Side-chain preferences of a minibinder against a HicB-like antitoxin

An arginine, set on a strand among aromatic and aliphatic side chains, is the most distinctive residue of the target site considered here. The target is a HicB-like antitoxin domain-containing protein, and the binder is a four-helix minibinder of 71 residues. Nothing here rests on binding measurements; structures and outcomes alike are predictions.

Target sequence: MSDVTYYVALPFLTDEDGSPVAGAAEECQTAAAALRRAEVMSHGAGHTGAVAFSRSGDPMTGEFGDAKLLRSFGNVPKDLGTL

Starting binder: SEERRRIRKYLAMFLAFRVLGSREARYRMARRQLSEEDAELMLRFYEEAKRRGKSPEEIAREFYRAWRRRQ

Co-folded model of the target and the binder:
Amino acid sequence: MSDVTYYVALPFLTDEDGSPVAGAAEECQTAAAALRRAEVMSHGAGHTGAVAFSRSGDPMTGEFGDAKLLRSFGNVPKDLGTL
Amino acid sequence: SEERRRIRKYLAMFLAFRVLGSREARYRMARRQLSEEDAELMLRFYEEAKRRGKSPEEIAREFYRAWRRRQ
Repeated sequence: MSDVTYYVALPFLTDEDGSPVAGAAEECQTAAAALRRAEVMSHGAGHTGAVAFSRSGDPMTGEFGDAKLLRSFGNVPKDLGTL
Repeated sequence: SEERRRIRKYLAMFLAFRVLGSREARYRMARRQLSEEDAELMLRFYEEAKRRGKSPEEIAREFYRAWRRRQ
């Protein structure tokens, strides 16, 4: 069994403290769908921006690589890993 | 079905956890959609999956089953 790839669109909001917080993630079927969805999310009410990313790995072993950023839209945290 | 929709929602949350660098960021994201108890449970499942090498889909299904048993 080859690697499986998941595609995700993830919006960001501002908490009442002014801090960035991730919103409701959405799993998509293709990279193109994740990109389109993230772009739409970035214009959503209350959202500051969004990212589209993928993750690939072997579901039999559970060995998955790091998330691969496809693209960001709008204002997103500069370094997602510091959140 | 409702079951499949909920499992896919959890899958998306577990996949997003990977891009967040701290437990606090994951908890804040989870709390927007889940109760305090369920959010804490999800974080424990995520930490165990990392330790044991479970796939995101496997852990989403396991979390759904654990959540359902408490309903």

Helix 1 of the binder lies across the target's Y6, V8, L10, F53 and R55, the arginine in question. Helix 2 meets the target between L13 and A24, and the start of helix 4 reaches its F64. Mutations are made in the binder, and each design is compared with the reference, the best design so far, initially the starting sequence.

The predicted binding call for G21W is a large loss. This glycine, in the loop after helix 1, only grazes the target's L80, G81 and L83, and with tryptophan the binder cannot be placed reliably. The loop may lack room for an indole ring.

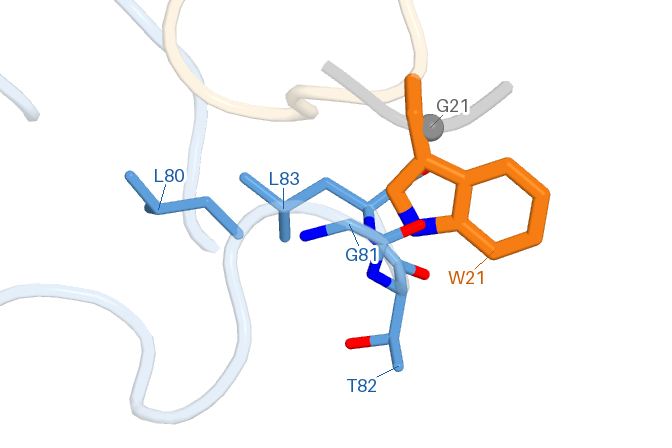
G21W laid onto the reference pose, with the old residue in gray, the new in orange and target residues L80, G81, T82 and L83 in blue. In every panel, a dashed line is a polar contact in that particular model; the description keeps to bonds found in a majority of the models.

Per the model, V19I in helix 1 probably leaves recognition of the target intact. Isoleucine keeps valine's contact with the target's F53 and also reaches A67 and L80, but binder S22 loses its backbone-to-backbone hydrogen bond with target L83. These changes may cancel, and the reference stands.

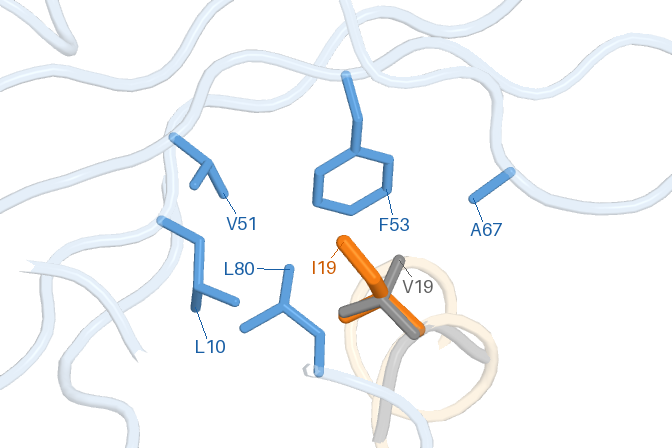
V19I among target residues L10, V51, F53, A67 and L80.

Relative to the reference, A12E is predicted to disfavor complex formation strongly. This helix 1 alanine rests against the target's A25, E26 and E27, whereas the mutant has no dependable bound arrangement. Glutamate plausibly crowds that loop and is repelled by its acidic side chains.

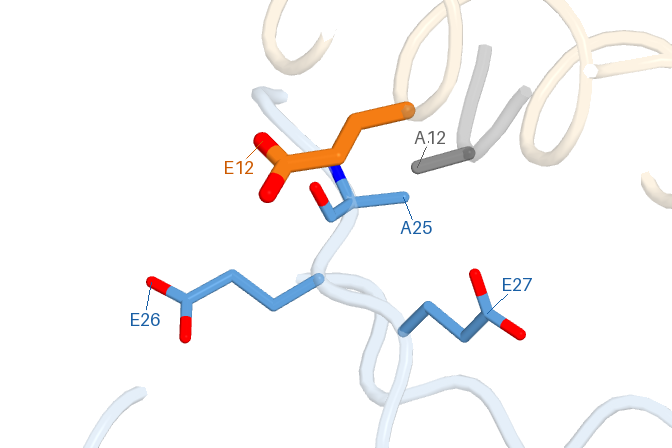
A12E beside target residues A25, E26 and E27.

For L15K/L20V, the computed binding call is a large loss. L15 in helix 1 lies against the target's Y6, V8 and R55, and L20 in the following loop against A22 and L83. No convincing complex emerges for the mutant. Lysine would bring positive charge to a largely nonpolar patch beside an arginine, and valine has less reach than leucine, so either could be responsible.

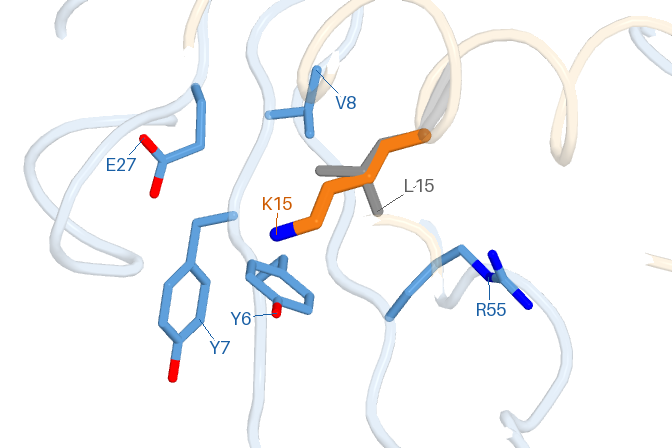
L15K laid onto the reference pose, with target residues Y6, Y7, V8, E27 and R55.

According to the model, A16Y/G53T probably impairs recognition severely. A16 in helix 1 contacts the target's L10, while G53, in the loop before helix 4, skims its T61 and G62. Both mutations add bulk where space may be short, but the mutant's placement is uncertain and their effects cannot be separated.

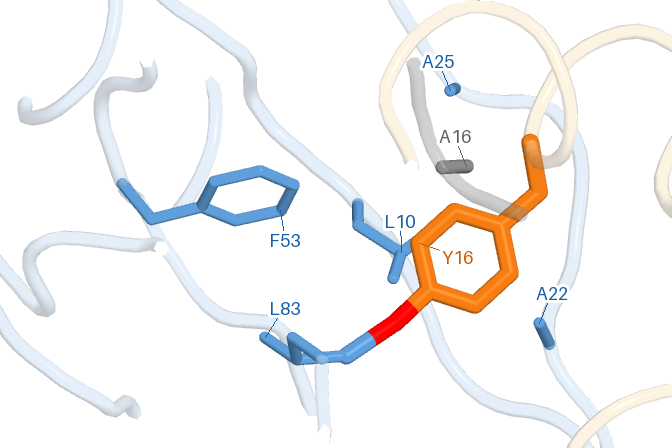
A16Y with target residues L10, A22, A25, F53 and L83.

Against the reference, L11F/M29H seems to disfavor the modelled complex heavily. L11 in helix 1 leans on the target's Y6 and E27, and M29 in helix 2 on its A22. Rigid rings may fit poorly in place of these more adaptable chains, although there is no trustworthy mutant complex to show which matters.

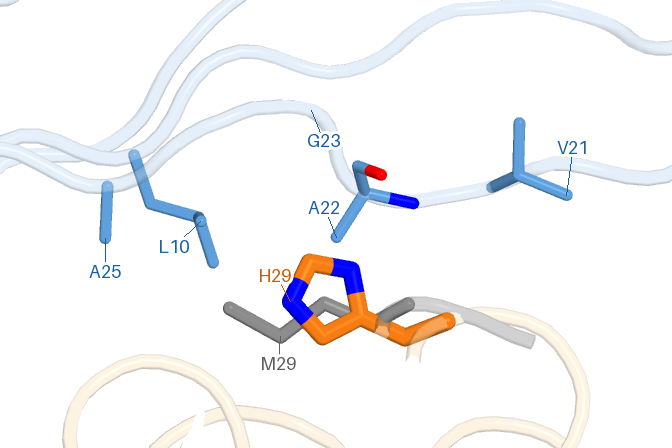
M29H with target residues L10, V21, A22, G23 and A25.

The binding call for G21T is a large predicted loss. Glycine's light touch on the target's C-terminal residues again gives way to an unresolved binding mode. Since threonine fails as tryptophan does, the loop may need a backbone conformation, or a closeness of approach, that glycine best permits.

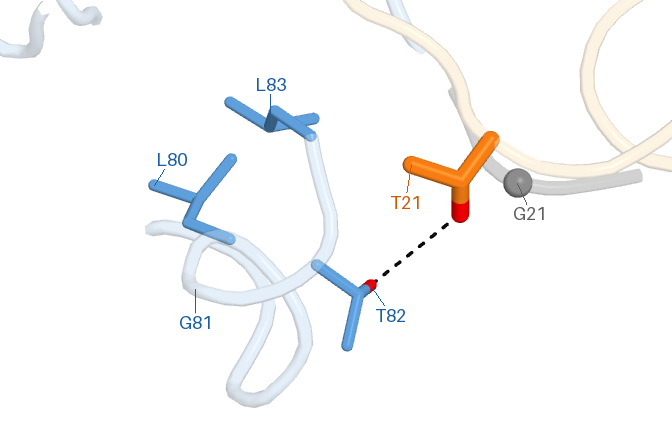
G21T beside target residues L80, G81, T82 and L83.

Per the model, A16L probably does severe harm to recognition. Alanine fits against the target's L10, but leucine yields no credible docking. Together with the earlier tyrosine design, this suggests that helix 1 lies too close to the target here for a large side chain, even a hydrophobic one.

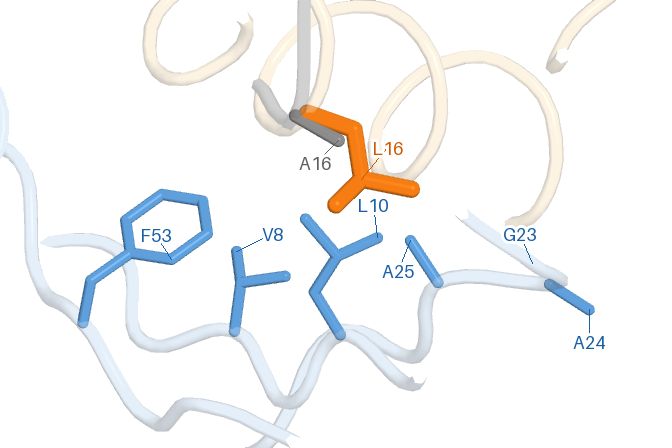
A16L laid onto the reference pose, with target residues V8, L10, G23, A24, A25 and F53.

Relative to the reference, Y46W/R61E is expected to disfavor complex formation sharply. Neither Y46 in helix 3 nor R61 in helix 4 touches the target consistently, so contacts do not explain why the mutant finds no settled position. An effect on the binder's own fold is possible.

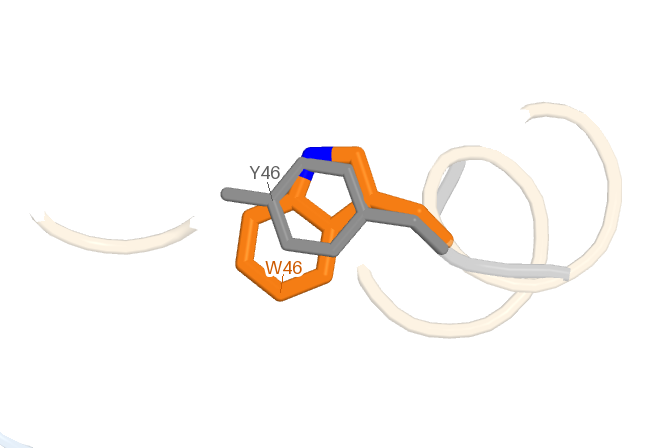
Y46W laid onto the reference pose, with no target residue near enough to draw.

The predicted binding call for P56D is a gain. At the start of helix 4, proline's contact with the target's F64 is replaced by a salt bridge from aspartate to its R55. Binder L15 also reaches target F53, while L11 loses contact with target E27 and R18 its salt bridge to target D66. Because R55 lies near the binder's R18, an acid plausibly eases their repulsion as well as supplying a partner. This design becomes the reference.

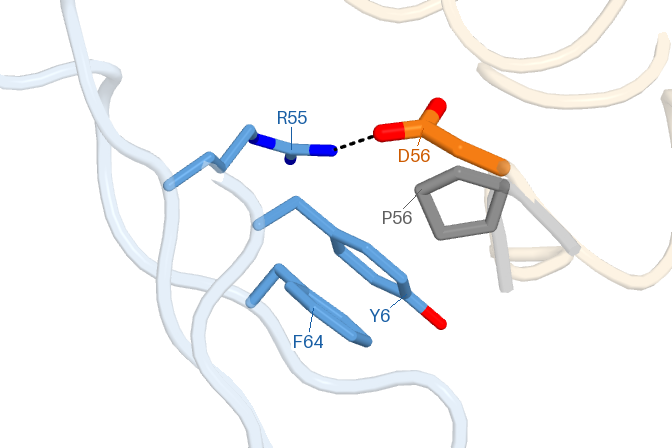
P56D with target residues Y6, R55 and F64.

In the model, E40R probably leaves recognition as it is. Neither glutamate nor arginine makes lasting contact with the target from this helix 3 position, which likely explains why charge reversal is tolerated. The mutation is not carried forward.

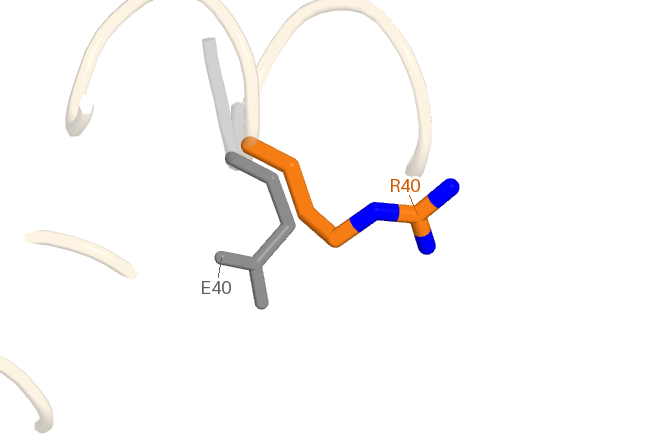
E40R, with no target residue near enough to draw.

Compared with the reference, R28K seems to leave predicted complex formation unaffected. Lysine preserves the salt bridge from helix 2 to the target's D15 and lies against its V21, while binder V19 picks up target L80. Either basic side chain appears to serve, and the reference keeps arginine.

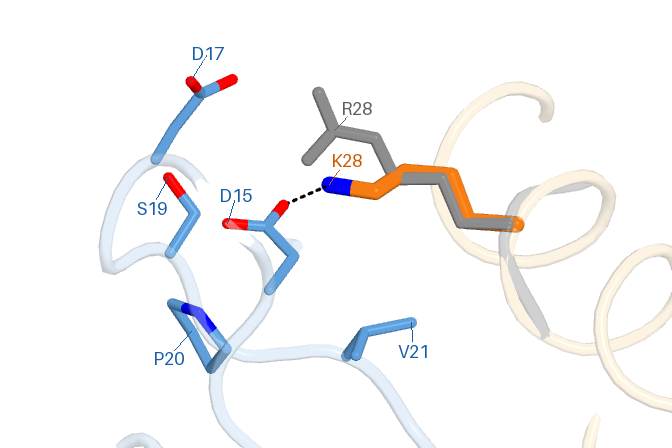
R28K with target residues D15, D17, S19, P20 and V21.

For L11R/V19I, both in helix 1, the computed binding call is a gain. Arginine retains leucine's contact with the target's Y6 and adds a salt bridge to E27, as suits a long chain with a charged tip. Isoleucine touches target L10 as well as F53. Elsewhere, binder R8 gains packing against E27, while A12 loses target E26 and E57 its hydrogen bond to Y6. The earlier neutrality of V19I points toward the arginine, but L11R is not tested alone. Both mutations join P56D in the reference.

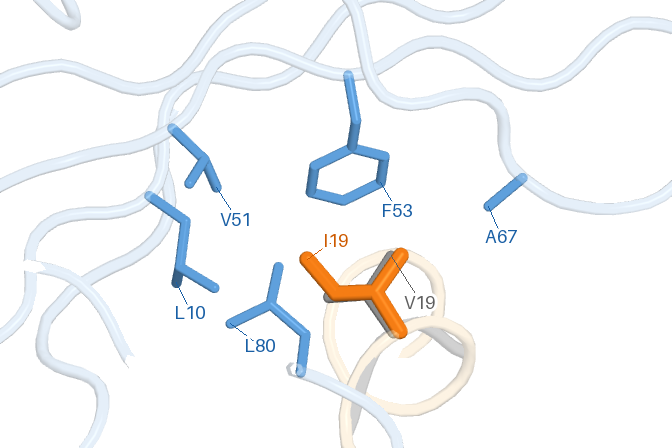
V19I in the double mutant, with target residues L10, V51, F53, A67 and L80.

Per the model, M13Q/M29A probably impairs recognition. In helix 1, M13 only brushes the target's A25, whereas glutamine hydrogen-bonds to the backbone of G23 and A25; in helix 2, alanine still touches target A22. Binder A12 gains target E26 and E27, and R32 shifts from target V21 to G23. However, binder Q33 loses target A24, and G21 loses a backbone hydrogen bond to target L80. The losses may outweigh the new bonds, though neither mutation can be singled out.

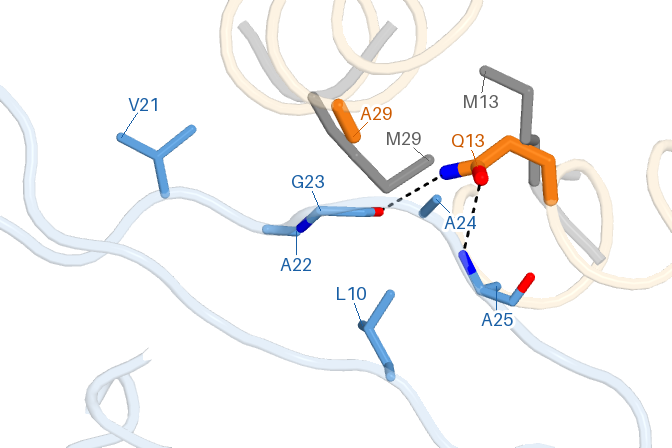
M29A and M13Q with target residues L10, V21, A22, G23, A24 and A25.

Relative to the reference, R28A is predicted to disfavor complex formation greatly. The arginine forms a salt bridge with the target's D15, lies along V21 and hydrogen-bonds to the backbone of P20; with alanine, no reliable complex is found. Since lysine is tolerated, a long, positively charged side chain seems to be the requirement.

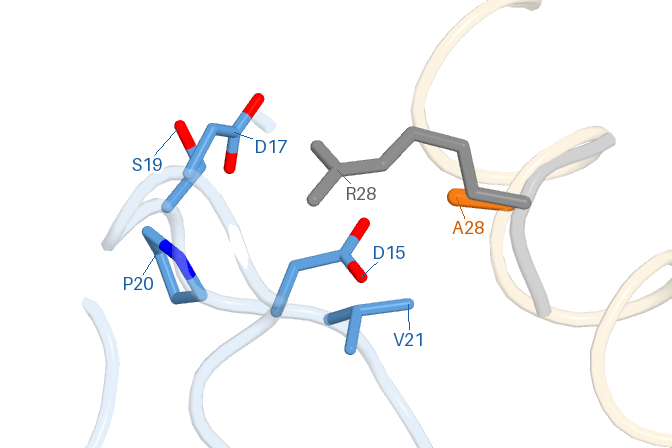
R28A laid onto the reference pose, with target residues D15, D17, S19, P20 and V21.

The predicted binding call for R32T/S55N is a large loss. R32 in helix 2 stretches over the target's L13 and V21, whereas threonine scarcely reaches A22, G23 and A24. In the loop before helix 4, asparagine keeps serine's contact with target F64 and adds a hydrogen bond to the backbone of P59. The lost arginine packing is the likelier cause, although it is not isolated.

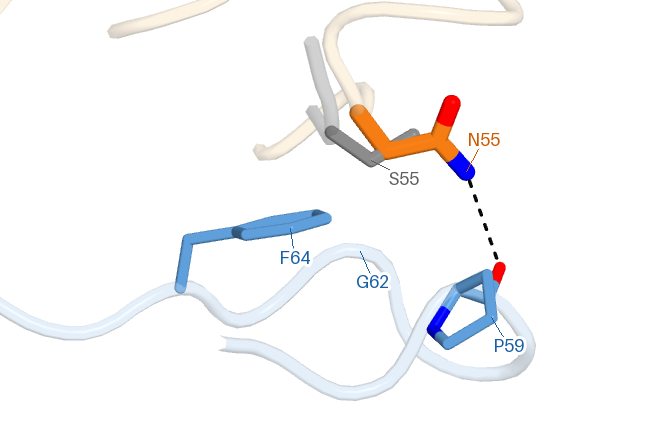
S55N with target residues P59, G62 and F64.

The best design overall is L11R/V19I/P56D, which is predicted to be far better than the starting binder and has a confidently modelled interface.

Final binder: SEERRRIRKYRAMFLAFRILGSREARYRMARRQLSEEDAELMLRFYEEAKRRGKSDEEIAREFYRAWRRRQ

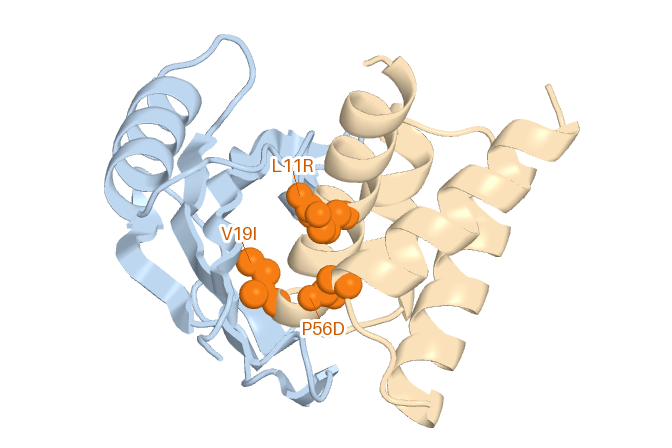
The final complex, with the target in pale blue, the binder in pale orange and the side chains changed from the start as orange spheres.

For this target, the predictions favor a nonpolar core on helix 1, with binder L15 and I19 covering the target's Y6, V8, L10 and F53. Around it they favor complementary charges: an acid at binder position 56 for target R55, arginine or lysine at 28 for target D15, and probably arginine at 11 for target E27. Binder positions 12 and 16 do best as alanine and 21 as glycine. L15, L20, M29 and R32 appear worth keeping, though that evidence comes from paired mutations. The predictions argue against adding bulk at the small positions, placing an acid beside the target's E26 and E27, or cutting back the long basic side chains of helix 2.